The target is an EthD domain-containing protein from Sphingobium.

Target sequence: MFKLIGLLKKRGDVDFEYFKDYYENKHAPYASEVLPVGRDYRRNYVKRLRVNGVEVDDAFEYDVVTEMWFDDEAGYEKFAAAMANDEIRRNIISDEEKFLDRSKSVIMIVEECGSK

Starting nanobody, numbered sequentially along the chain: EVQLVESGGGLVQPGGSLRLSCAASGFTSGPYVIAWFRQAPGKEREGVSGISKTGAATYYADSVKGRFTISSDNAKNTVYLQMNSLRPEDTAVYYCARAKLGLYFSLPEENVDYWGKGTLVTVSS

The two are predicted to dock like this:
């Protein structure tokens, strides 16, 4: 399993309800149509809690944790190849700018370790 | 440590063919690309073609599409660039390079972490 993790920040000039609605009903379906987003494409909308269940301060500033799950490294390579197409990439970026603050968002490739 | 050794450069007439080889060795983790760059006299070095670690993705610059083919033999840790229908403007020093594969498949020099020494290709009558 090979994963991309996105720590994504909403635009400051939209509220959370608009952000989530656009992502779920416009952007995610669009991205799934034009990109090989892997076997699973998940958006985890953040609720900030302390370890003891009390609300966490604003130390975690992202609004959604997005995951793309690929069966293997070859799947990730195909995703990167699709994003190399200038038209696809420009259209994805343009659509993201309608609801994301891309400059405050982070993408990670992760090494997943599980308990067995 | 990663080592990249090019071979196969030489002098060839227009319309001819050459096959470049890049023998890669050394430990590496994470996604990467093995790529060919070239630098003609008086010009900036440019990306020519690349192949991903698993071979699932390839890239070609528009100027070489249909004429150049990149491939890999992972059992030999070698990447090949087959260059057909060569033109005088293909004359350059060709460099093998290893780069990190980011969010999209591109060949910016800033992502290259290892360079080969280069091999000269001259296309002339």
């Amino acid at each position: 399993m090979f994963k991309l993790i996105g720590l994504l920040k909403k635009r400051g000039d939209v509220d959370f309800e608009y952000f989530k609605d656009y992502y779920e009903n416009k952007h995610a379906p669009y991205a799934s149509e034009v990109l090989p987003v892997g076997r699973d494409y998940r958006r985890n909308y953040v609720k900030r809690l302390r370890v003891n269940g009390v609300e966490v301060d604003d130390a975690f500033e992202y609004d959604v944790v997005t995951e793309m799950w690929f069966d293997d490294e070859a799947g990730y390579e195909k995703f990167a190849a699709a994003m190399a197409n200038d038209e696809i990439r420009r259209n994805i970026i343009s659509d993201e700018e309608k609801f994301l603050d891309r400059s405050k968002s982070v993408i990670m490739i992760v090494e997943e370790c599980g308990s067995k | 440590e990663v080592q990249l050794v090019e071979s196969g450069g030489g002098l060839v007439q227009p319309g001819g063919s050459l096959r470049l080889s890049c023998a890669a060795s050394g430990f590496t983790s994470g996604p990467y690309v093995i790529a060919w760059f070239r630098q003609a006299p008086g010009k900036e070095r440019e990306g020519v073609s690349g192949i991903s670690k698993t071979g699932a993705a390839t890239y070609y610059a528009d100027s070489v599409k249909g004429r150049f083919t990149i491939s890999s033999d992972n059992a030999k840790n070698t990447v090949y660039l087959q260059m057909n229908s060569l033109r005088p403007e293909d004359t350059a020093v060709y460099y093998c390079a290893r780069a990190k594969l980011g969010l999209y498949f591109s060949l910016p020099e800033e992502n290259v972490d290892y360079w080969g020494k280069g091999t000269l290709v001259t296309v002339s009558s």

All structures and binding effects described here are computed predictions, not measurements.

## Design 1: Y104V

In the binder's CDR3 loop, Tyr104 rests against target Met83, Ala84 and Arg89. What does the smaller side chain of Y104V do?

Prediction: The design is superior by the score and becomes the parent. Val104 keeps the same partners, while binder Phe105 gains packing against target Ala80 and Ala81, and binder Pro31 reaches target Ile109. A compact side chain may let the loop settle closer.

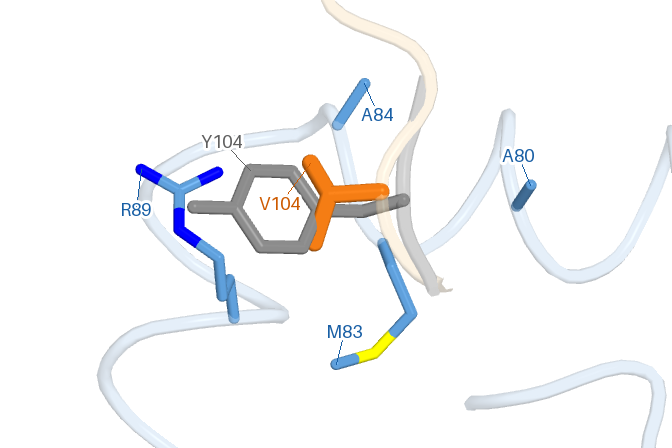
Y104V, with the old side chain gray, the new one orange, and target Ala80, Met83, Ala84 and Arg89 blue. Only one of the repeated predictions is pictured each time, with dashes for its possible hydrogen bonds; the text goes by what most predictions agree on, which may be fewer bonds.

## Design 2: G102F

Binder Gly102 makes a backbone hydrogen bond to target Tyr76. How does adding a ring through G102F fare?

Prediction: The substitution is strongly deleterious. The hydrogen bond survives, but the ring finds no steady packing, and binder Val104 loses target Ala84. This parent's loop may be unable to position the extra bulk.

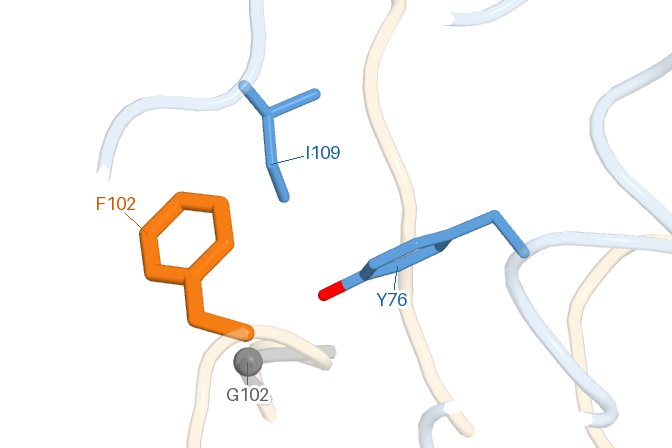
G102F beside target Tyr76 and Ile109.

## Design 3: L101V+L103Y

Binder Leu101 lies against target Tyr76, Glu77 and Ala80, and binder Leu103 against target Leu4 and Ile107. What follows from L101V+L103Y?

Prediction: By the score, this design is far inferior. Tyr103 contacts target Tyr76, Phe79, Met83 and Ile107, but Val101 has no stable partner. Binder Ala57 and Val104 also lose target Glu77 and Arg89, respectively. Valine may be too short, or tyrosine may displace the loop.

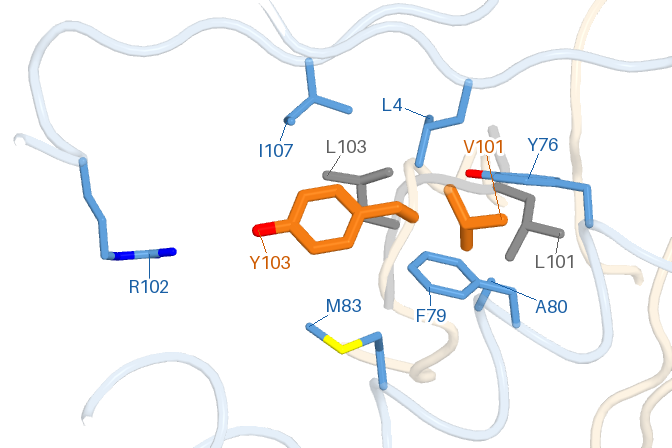
L101V+L103Y among target residues including Leu4, Tyr76, Phe79, Met83 and Ile107.

## Design 4: G55Y+F105I

Binder Gly55, in CDR2, grazes target Glu77. Binder Phe105 packs against target Ala80 and Ala81 and shares a backbone hydrogen bond with Ala80. What is the effect of G55Y+F105I?

Prediction: The pair is strongly deleterious, and the binder cannot be placed reliably on the target. Crowding at position 55 or loss of the ring at 105 could be responsible.

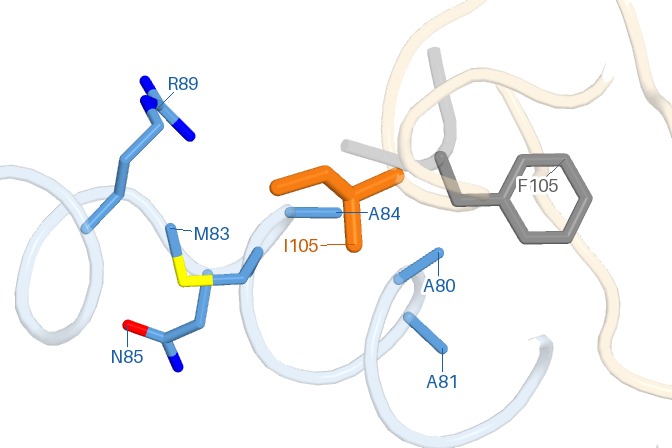
F105I overlaid on the parent's pose, near target Ala80, Ala81, Met83 and Ala84.

## Design 5: P31I+L101M

Binder Pro31, in CDR1, touches target Phe2, Tyr76 and Ile109, while binder Leu101 meets target Tyr76, Glu77 and Ala80. How does P31I+L101M, which keeps both positions nonpolar, compare?

Prediction: It is inferior to the parent by the score. Both new residues keep the same partners, so the contacts do not explain the decline.

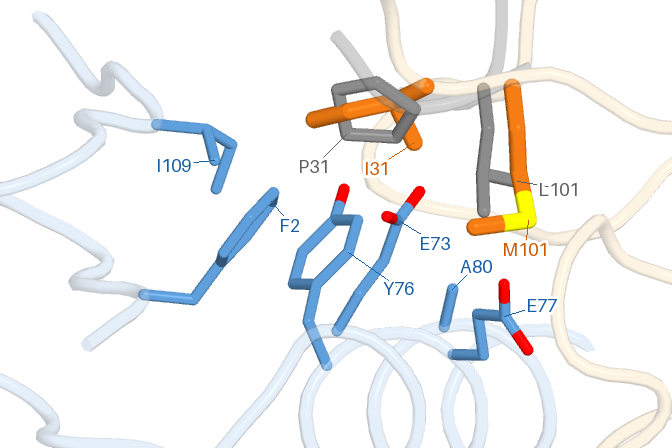
P31I+L101M with target Phe2, Tyr76, Glu77, Ala80 and Ile109.

## Design 6: K53N+A56W

Binder Lys53 forms a salt bridge with target Glu73, and binder Ala56 sits against target Ala74 and Lys78. Both make backbone hydrogen bonds to target Glu77. What happens with K53N+A56W?

Prediction: The result is far inferior by the score, with no dependable binding arrangement. Asparagine removes the positive charge, and tryptophan may be too large beside the target helix, but their effects cannot be separated.

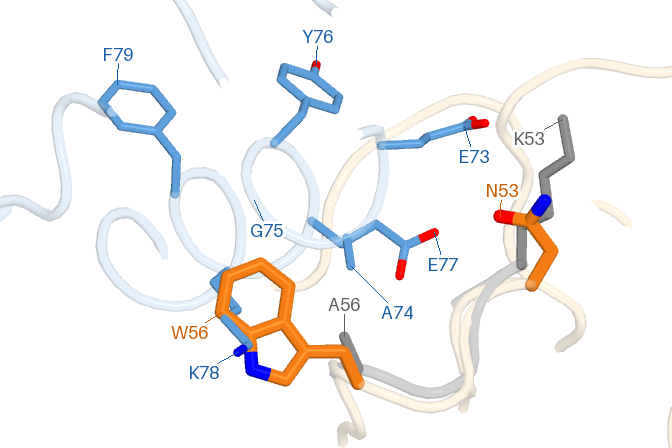
K53N+A56W superimposed on the parent's pose, along target residues Glu73 to Phe79.

## Design 7: K53R+S106L

Binder Lys53 pairs with target Glu73, whereas binder Ser106, in CDR3, has no lasting target contact. Does K53R+S106L help or hurt?

Prediction: Together the substitutions are beneficial, and both are carried forward. Arg53 preserves the salt bridge and the backbone bond to target Glu77, and Leu106 adds packing against target Ala84. The gain may come from this nonpolar contact, from arginine's broader charged group, or from both.

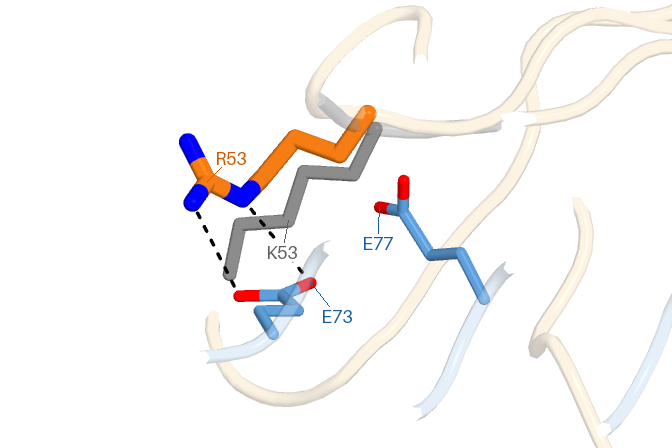
K53R facing target Glu73 and Glu77.

## Design 8: K100R+G102F

Binder Lys100, in CDR3, makes no steady target contact, and the backbone of binder Gly102 bonds to target Tyr76. What does K100R+G102F bring?

Prediction: A strongly deleterious effect is expected. Arg100 finds no partner, and Phe102 only brushes target Tyr76 and Ala80. Binder Leu101 gains a backbone bond to Tyr76, but binder Val104 loses target Met83 and Ala84, and binder Phe105 loses its bond to Ala80. The loop appears to shift unfavorably.

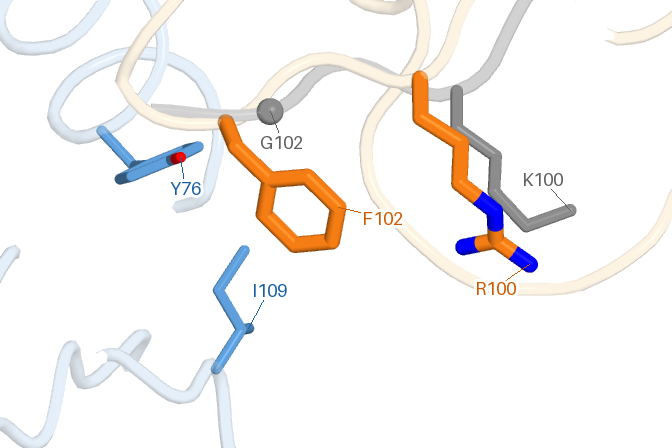
K100R+G102F with target Tyr76 and Ile109.

## Design 9: G102F

The parent now carries Arg53 and Leu106, and its Gly102 still bonds to target Tyr76. How does G102F alone fare in this setting?

Prediction: It is far inferior by the score. Phe102 hardly meets the target, binder Val104 loses target Ala84, and binder Phe105 loses its hold on target Ala80. New contacts from binder Leu101 and Leu103 apparently do not compensate. G102F could therefore account for design 8 without K100R.

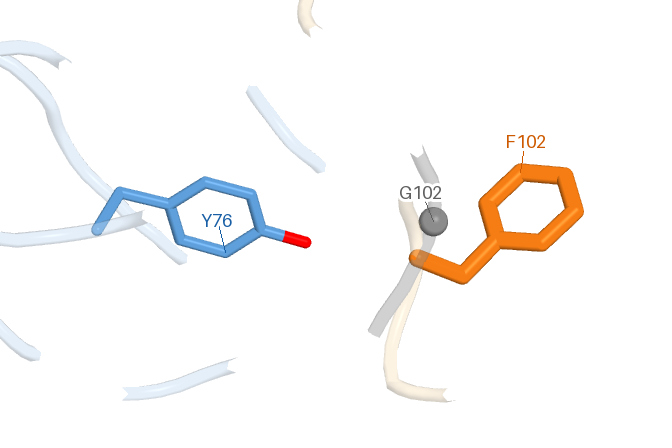
G102F next to target Tyr76.

## Design 10: P31M+R53D

In this parent, Pro31 touches target Phe2 and Tyr76, and Arg53 makes the salt bridge to target Glu73. What comes of P31M+R53D?

Prediction: The combination is strongly deleterious. Met31 adds contacts with target Glu73 and Ile109, but Asp53 loses the salt bridge and the bond to target Glu77, and puts a negative charge near Glu73. Repulsion is a likely contributor, though methionine may also play a part.

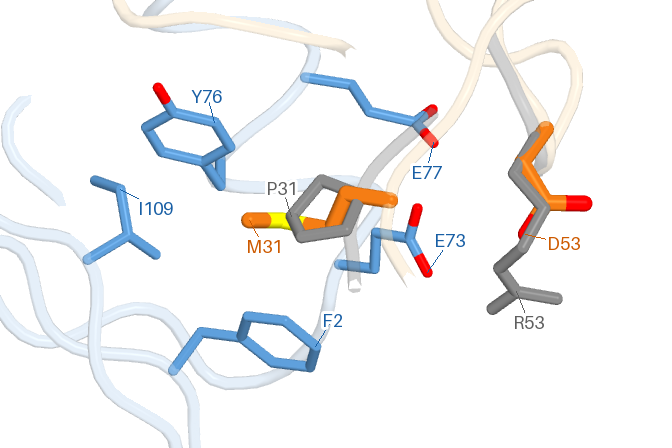
P31M+R53D with target Phe2, Glu73, Tyr76, Glu77 and Ile109.

## Design 11: Y32F+L103I

Binder Tyr32, in CDR1, skims target Glu73, and binder Leu103 packs against target Leu4 and Ile107. Where does Y32F+L103I stand?

Prediction: The pair is about neutral, and the parent is retained. Phe32 remains peripheral, while Ile103 keeps both partners and gains a backbone bond to target Tyr76. This nonpolar patch seems to accept either leucine or isoleucine.

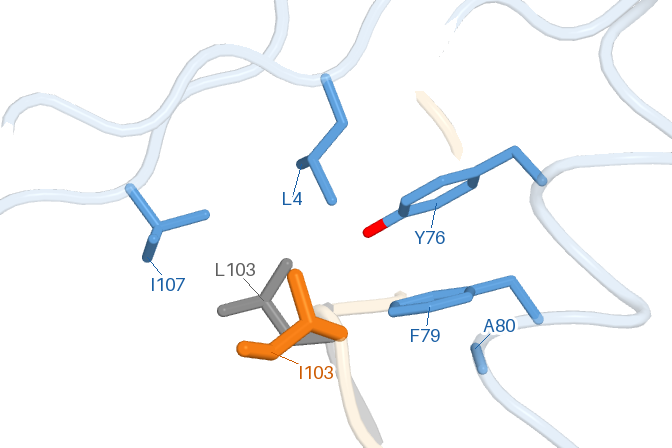
L103I among target Leu4, Tyr76, Phe79, Ala80 and Ile107.

## Design 12: P31Y+S52R

Binder Pro31 lies on target Phe2 and Tyr76, and binder Ser52, in CDR2, hydrogen-bonds to target Glu77. How do the larger side chains of P31Y+S52R perform?

Prediction: By the score they are far inferior, and no trustworthy complex emerges. Arginine could in principle pair with glutamate, but it may not fit where serine sits. Tyr31 could also crowd the interface.

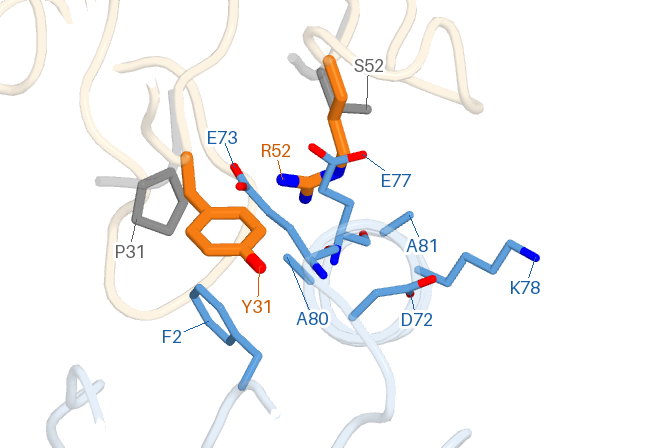
P31Y+S52R laid onto the parent's pose, near target Phe2, Glu73, Glu77 and Lys78.

## Design 13: G30A+G102S

Binder Gly30, in CDR1, has only marginal contact with target Glu73, and binder Gly102 bonds to target Tyr76. What do the small additions of G30A+G102S change?

Prediction: They are strongly deleterious. Ala30 has no steady contact, and Ser102 loses the Tyr76 bond and merely grazes target Ala80. Either glycine may allow a backbone shape that its replacement disfavors in this parent.

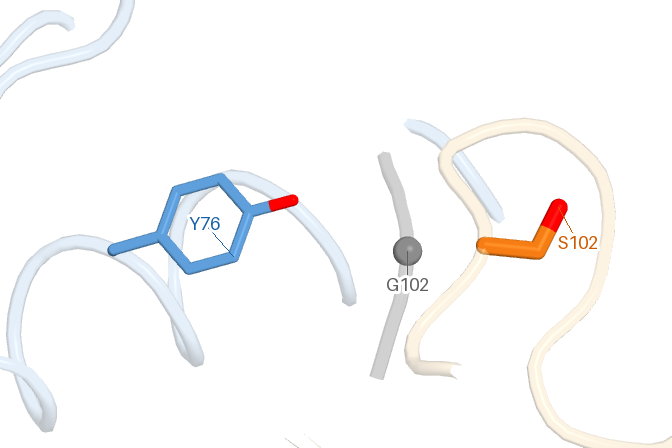
G102S beside target Tyr76.

## Design 14: G102F+P108D

Binder Gly102 bonds to target Tyr76, while binder Pro108, farther along CDR3, has no stable target contact. What is the effect of G102F+P108D?

Prediction: This design is superior by the score and becomes the parent. Phe102 now packs against target Ile107 and Ile109, and the backbones of binder Leu101 and Leu103 bond to Tyr76. Asp108 makes no steady contact, yet it is the only difference from design 9. Replacing the rigid proline may free the loop to seat the ring, although P108D is not tested alone.

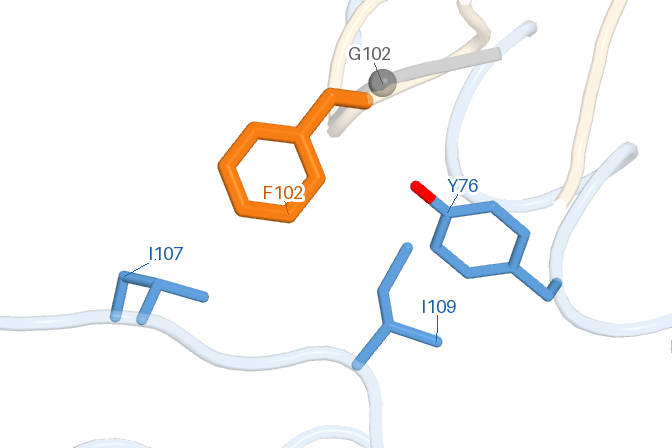
G102F with target Tyr76, Ile107 and Ile109.

## Design 15: R53G+G55T

Binder Arg53 pairs with target Glu73 and bonds to target Glu77, which binder Gly55 lightly touches. How does R53G+G55T compare?

Prediction: The pair is strongly deleterious and leaves the binder's placement uncertain, so the parent stays. Glycine cannot form the salt bridge, and threonine may strain the CDR2 turn.

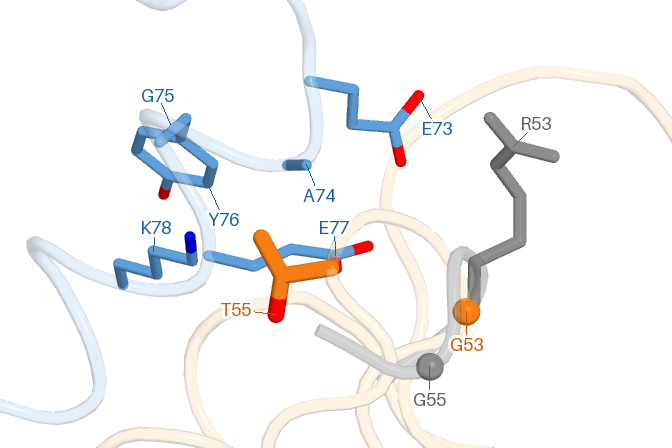
R53G+G55T overlaid on the parent's pose, along target residues Glu73 to Lys78.

## What the predictions favor

The best design is design 14, carrying K53R+G102F+Y104V+S106L+P108D. It is far superior to the start by the score, and its interface is predicted with confidence.

Final sequence: EVQLVESGGGLVQPGGSLRLSCAASGFTSGPYVIAWFRQAPGKEREGVSGISRTGAATYYADSVKGRFTISSDNAKNTVYLQMNSLRPEDTAVYYCARAKLFLVFLLDEENVDYWGKGTLVTVSS

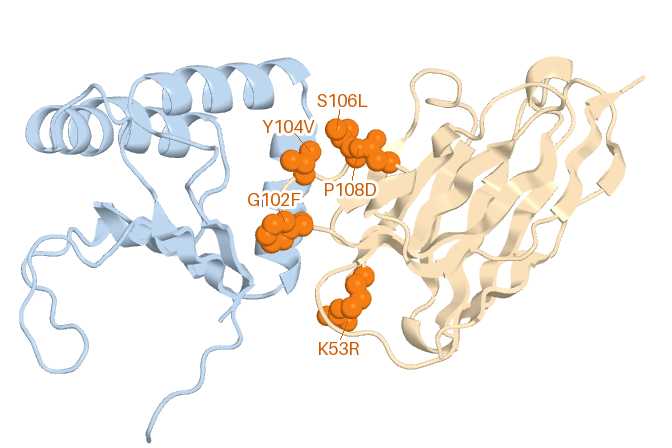
The final complex, with the target pale blue, the binder pale orange, and side chains that differ from the start as orange spheres.

Against the target's acidic Glu73 and Glu77, the predictions favor a positive residue at binder position 53 and the small hydrogen-bonding side chains of Ser52 and Thr54. Every design that removes this charge or enlarges position 52, 55 or 56 is far inferior, though each carries a second substitution.

Elsewhere they favor nonpolar packing. Binder Pro31 covers target Phe2, Tyr76 and Ile109. Binder Leu101, a compact Val104, Phe105 and Leu106 line the target's helical surface from Tyr76 to Arg89, while leucine or isoleucine at binder position 103 meets the target's strand residues Leu4 and Ile107.

Binder Phe102 extends that strand contact, but is favored only alongside P108D. With binder Pro108 in place, the predictions argue against replacing Gly102.